The target was acireductone dioxygenase from Protostomia.

Target sequence: MVRAWYMDDSSEDQRLEHHRNPPKFIEIPQLCKSTGVEHFKIKHDSFETDDVLLNLKKERGYTYEDEFQTEESRPDYEAKLRTFYTEHIHTDEEIRLCLSGSGYFDVRDANDEWIRIEVTPGDLIIIPSGIYHRFTLDTKNFIRVKRYFVGEPIWTPYNRPADKMEARLNYLNKLKAGF

Starting minibinder: FADSLRLVYYDNGEPPNLDVRRRALALIDEIRAAPPAEQPAILERARRYLEESGSNYAVVDDENALPF

In silico complex, binder last:
Amino acid sequence: MVRAWYMDDSSEDQRLEHHRNPPKFIEIPQLCKSTGVEHFKIKHDSFETDDVLLNLKKERGYTYEDEFQTEESRPDYEAKLRTFYTEHIHTDEEIRLCLSGSGYFDVRDANDEWIRIEVTPGDLIIIPSGIYHRFTLDTKNFIRVKRYFVGEPIWTPYNRPADKMEARLNYLNKLKAGF
Amino acid sequence: FADSLRLVYYDNGEPPNLDVRRRALALIDEIRAAPPAEQPAILERARRYLEESGSNYAVVDDENALPF
């Protein structure tokens, strides 16, 4: 079962779990209602033939896919990690399937509080266009993901503040209307 | 150069050729391990292999692409 929780406000290592005291977990259905983030469980060791994934790709029109993994040996590794953890939005939804390793996607809720979402192999997460979010590895320091997109991707992050962007305003309208 | 390389698949509803995928990923790993002077030649070989395979796979060099 995928885990999600409200984060503490500690400035300790971003790769730690950052639970509140007492811990404040949120269930995936409630996460979806409160943020629009979606989750699907995929068979990561046979994902090419997983019916949930195949159906999702047909229904949503994901015609593009690639694969990314973190590589600690690269000279730009630390700069990339800082870039991933810089709070931002995209103009399209972010679709990621964890194939190996693990990591955290953090999203802001309606009260501008951070919710940390743990992903492990088989977790497919869809982060809405216009939601403020960020990514970090956990202490295992490795993740391999599939990325999906409708057509040719636009990966550009728009760092906060981005409150006047059309994608942000559209997200806020959806948030008010309810997911 | 080599750290910006990605294997891309354009899904038209056809079954993916998983042997091509596996070999293309191995070629990308070979490029990343090679001395910089040899990397362009290995990349050219990988792209030629993918074109000749008739697969929907391509190697893309996009230094500005961000994964998250």

All structures and binding outcomes described here were computed, not measured.

Round 1 made the binder replacements Y9N and D11Q. Y9, in the binder's strand, lay against target E65 and shared a backbone hydrogen bond with it. D11 formed a salt bridge with target K57 and a backbone bond with T63. With both introduced, the predicted verdict for binding was impairment. The variant could not be placed reliably on the target. Losing the ring or the charge may have loosened this end of the strand.

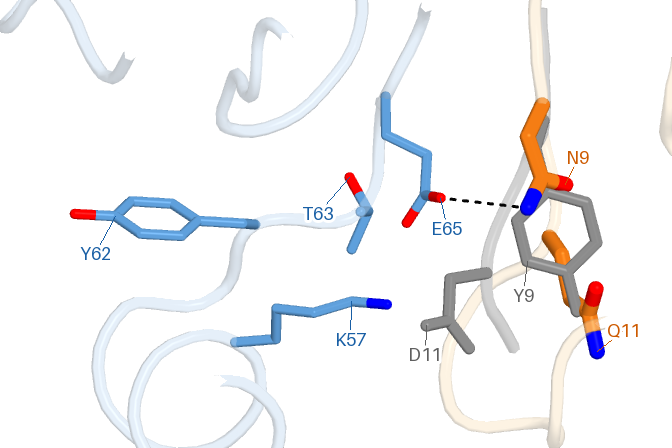
Binder Y9N and D11Q near target K57, T63 and E65, with old side chains gray, new ones orange and target residues blue. Here and below, any dashes link polar atoms that lie close in one sampled model; the discussion ignores those that don't recur across predictions.

Round 2 combined Y10Q and L18Y. Binder Y10 rested on target Y64 and hydrogen-bonded to E152, while L18, in the first helix, touched target E48. In this variant, modelled recognition was poorer than in the running best. No dependable pose emerged. Glutamine may have been a poor substitute for a ring against Y64, though L18Y could also have been responsible.

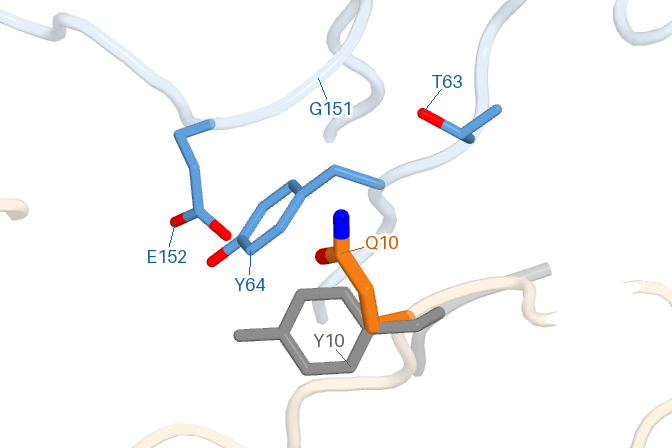
Binder Y10Q near target T63, Y64 and E152.

Round 3 tried A46L, at a position in the binder's second helix with no steady target contact. Once it was in the sequence, predicted affinity was about unchanged. The leucine also stayed clear of the target, which probably explained the indifference.

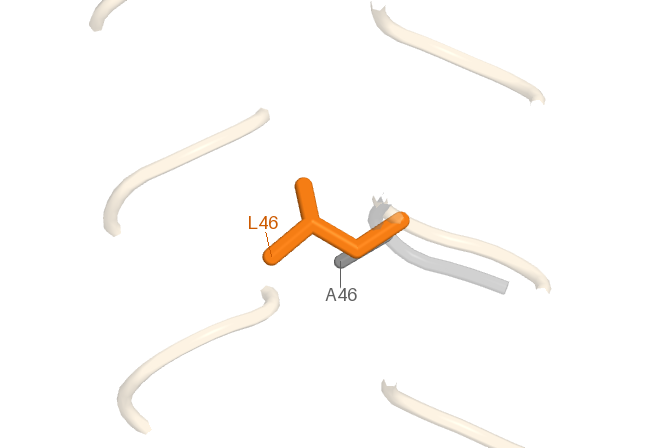
Binder A46L, with no target residue close enough to draw.

Round 4 paired S4N with R6K. Binder S4 only grazed target R74, and R6 sat near the like charge of target R147. The computed verdict on binding was essentially no change, and the pair was not kept. N4 hydrogen-bonded to R74, and K6 bonded to target Y64 and formed a salt bridge with D66. These exposed polar contacts may have added little, and the positive charge near R147 remained.

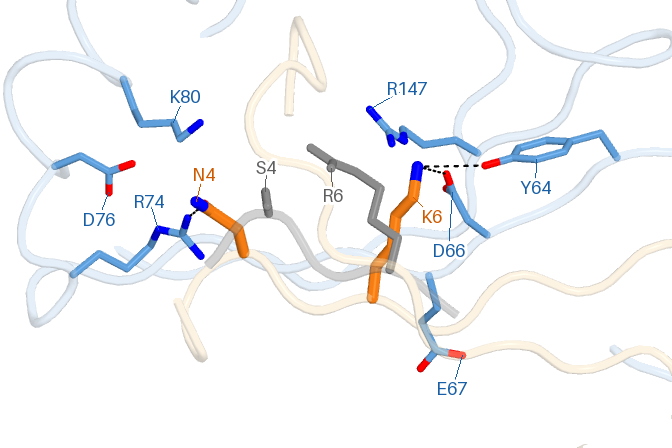
Binder S4N and R6K near target Y64, D66, R74 and R147.

Round 5 brought in D3E and A65G, in loops at opposite ends of the binder. D3 leaned on target R74 and bonded to it through the backbone, while A65 brushed target W155. Predicted recognition fell below that of the running best. The binding pose was uncertain, so contacts offered no explanation, although glycine may have made the tail floppier.

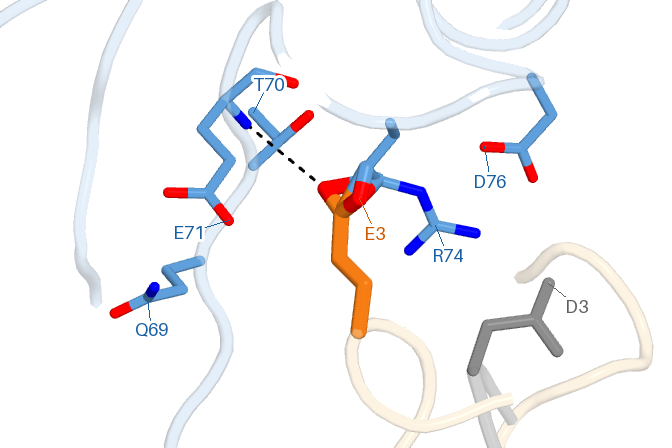
Binder D3E near target E71, R74 and D76.

Round 6 tested Y9P and F68H. Binder Y9 paired with target E65, and the binder's terminal F68 nestled among target F68, F84, F105, F135 and V145. With these in the sequence, expected affinity was lower. No trustworthy pose was found. Proline lacks the backbone NH used in strand pairing, and histidine is more polar than phenylalanine, so either could have done the damage.

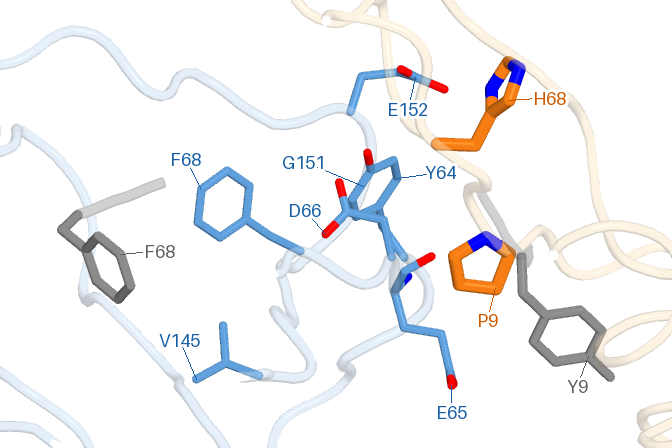
Binder Y9P and F68H, laid onto the earlier design's pose, near target Y64, E65, F68 and V145.

Round 7 introduced D3Y and V8R. Binder D3 contacted target R74, and V8 lay on target Y64. The predicted verdict for binding was improvement, and this became the running best. Y3 kept the backbone bond to R74, and R8 still lay on Y64. Binder L7 gained a backbone bond with target E67, R6 settled against D66, and R21 reached F47. More extensive strand pairing may have been the reason, but neither replacement could be credited alone.

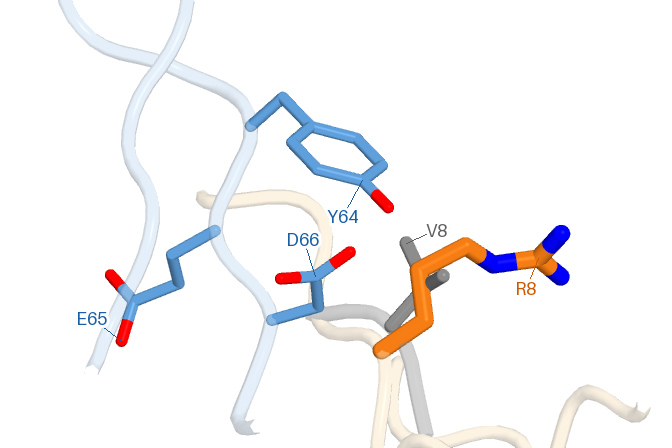
Binder V8R near target Y64, E65 and D66.

Round 8 made the single replacement F1K at the binder's N-terminus, where the phenylalanine had come to rest on target E71. Modelled recognition improved over the running best, and K1 was carried forward. The lysine made no steady contact, though binder F68 gained a backbone bond to target H133. The contacts did not readily explain the gain; a charged residue may simply have suited an exposed end.

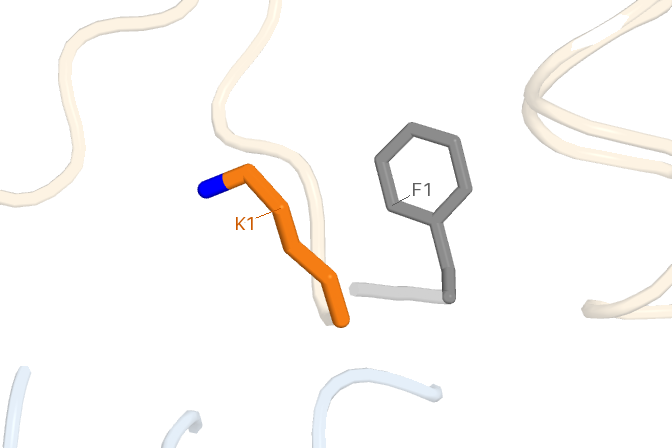
Binder F1K, with the old binder laid onto the new pose and no target residue close enough to draw.

Round 9 joined R6Y to P67Y. Binder R6 by then bonded to target Y64 and formed a salt bridge with D66, still close to R147. P67 touched target F68 and F84, with a backbone bond to R96. Once both tyrosines were in, predicted affinity was higher, and both entered the running best. Y6 lay across target D66 and F68. Y67 rested on target W155 and P157 and bonded to R147 through its backbone. Binder N64 also reached W155 and R147, and binder F68 took over the bond to R96. Relief of charge repulsion and a reseated tail were both plausible causes.

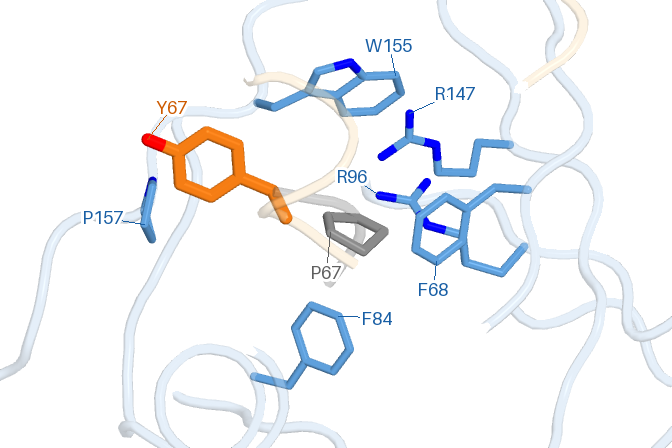
Binder P67Y near target F68, F84, R96, R147, W155 and P157.

Round 10 tried L25Q with Y67I. Binder L25, in the first helix, lay against target E67, and Y67 covered target W155 and P157. The computed verdict for binding was severe impairment. I67 kept the tyrosine's partners, while Q25 shifted to target R144 and binder D11 lost its salt bridge with K57. A less snug tail or a disturbed helix may have contributed.

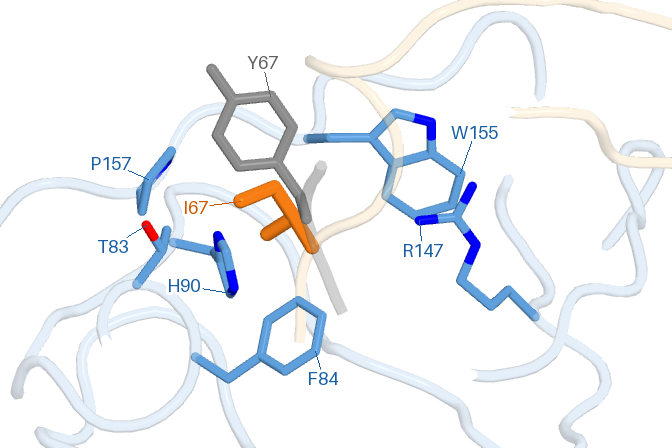
Binder Y67I near target R147, W155 and P157.

Round 11 combined Y3G and Y9R. Binder Y3 held target R74 through the backbone, and Y9 paired with and lay against target E65. Predicted recognition was about equal to that of the running best, which stayed in place. G3 and R9 preserved these contacts, although R9 approached the like charge of target K57 and binder D11 lost its salt bridge there. Both positions seemed to work largely through their backbones.

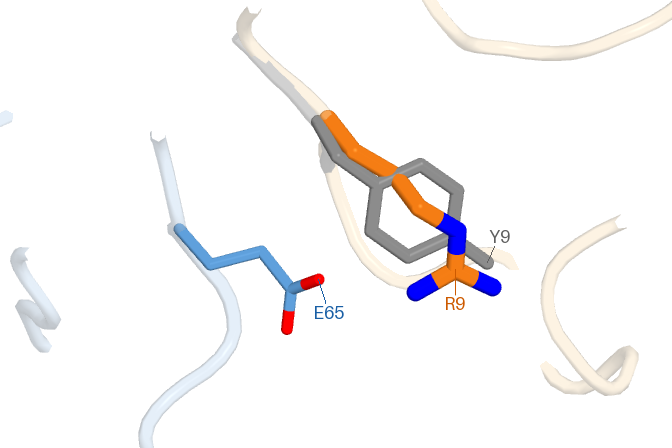
Binder Y9R beside target E65.

Round 12 tested Y67T alone, replacing the binder ring that sat on target W155 and P157. With threonine in the sequence, expected affinity was lower. T67 hydrogen-bonded to target H90 and still touched W155, but it lost P157 and the backbone bond to R147. A small polar side chain apparently could not stand in for the broad aromatic face.

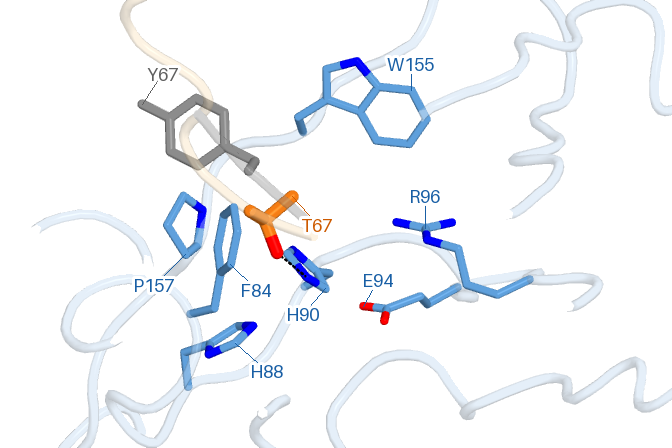
Binder Y67T near target H90, W155 and P157.

Round 13 made L5H and Y10L. Binder L5 scarcely reached target E71, whereas Y10 lay against target Y64 and E152 and hydrogen-bonded to the latter. The predicted verdict was a large impairment of binding. H5 only skimmed target R74. L10 touched T63 and Y64 but lost E152, and binder D11 lost its salt bridge with K57. As in round 2, the missing tyrosine was a likely cause, though it was never replaced alone.

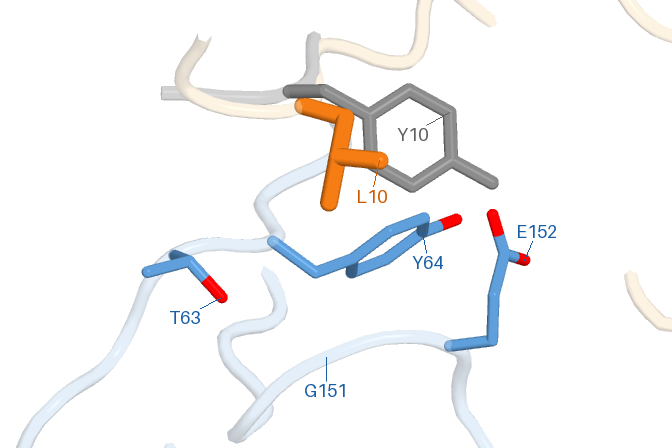
Binder Y10L near target T63, Y64 and E152.

Round 14 introduced F68E. The binder's phenylalanine filled a pocket formed by target F68, F84, R96, F105, F135, I143 and V145. In this variant, modelled recognition was far poorer than in the running best. E68 retained F84, F135 and the backbone bond to R96, but lost the other packing and sat near the negative charge of target E94. Burying a carboxylate in a mostly hydrophobic pocket, beside another acid, was probably costly.

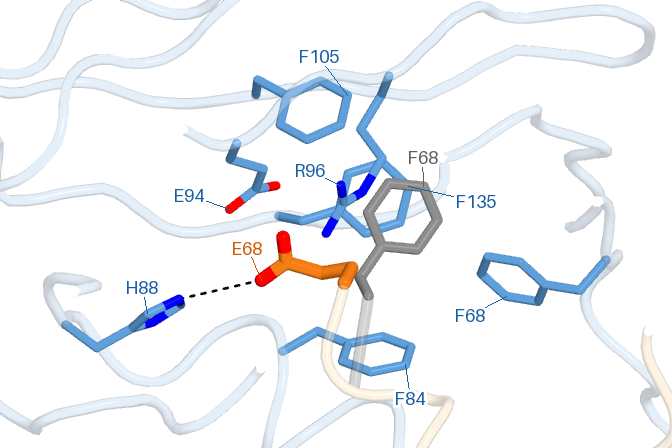
Binder F68E near target F68, F84, E94, R96, F105 and F135.

Round 15 applied Y3D and Y6R, restoring the starting residues at both positions. Binder Y3 made a backbone bond to target R74, and Y6 covered target D66 and F68. Once these were in the sequence, predicted affinity was much lower. D3 and R6 formed salt bridges with R74 and D66, respectively, but each also met a like charge, target D76 for D3 and R147 for R6. Binder D11 lost its hold on target T63. Repulsion and frayed strand pairing may have outweighed the new bridges.

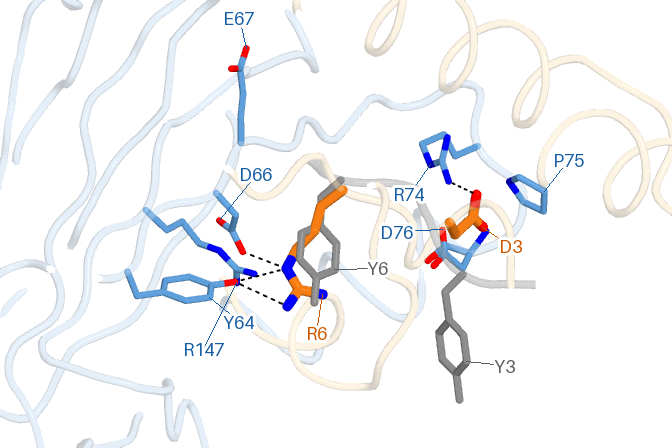
Binder Y3D and Y6R near target D66, R74, D76 and R147.

The best design overall came from round 9 and carried F1K, D3Y, R6Y, V8R and P67Y. It was predicted to bind far better than the start, with a confidently modelled interface.

Final minibinder: KAYSLYLRYYDNGEPPNLDVRRRALALIDEIRAAPPAEQPAILERARRYLEESGSNYAVVDDENALYF

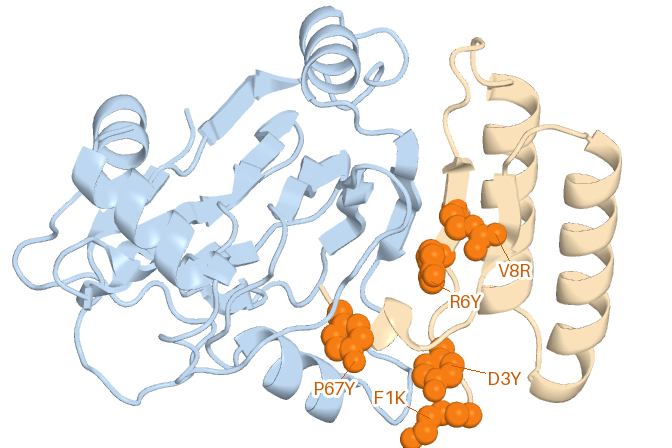
The whole final complex, with the target pale blue, the binder pale orange and side chains that differ from the start as orange spheres.

The predictions favored a binder that paired its strand with target T63 to E67, through the backbone of positions 7, 9 and 11, and anchored its tail in the hydrophobic pocket. The clearest side-chain preferences were phenylalanine at binder position 68 and tyrosine at 67, against target W155 and P157. Evidence from paired replacements also favored tyrosine at 10, for target Y64 and E152, and an uncharged ring at 6, over D66 and near R147. Lysine was preferred to phenylalanine at 1, while glycine at 3 and arginine at 9 were tolerated together. In the best model, binder R21 and R32 added salt bridges to target E48, E67 and E71, although neither was varied. The predictions argued against an acid at 68 or a small polar residue at 67 and, less firmly, against proline within the strand or salt bridges that brought a like charge next to target D76 or R147.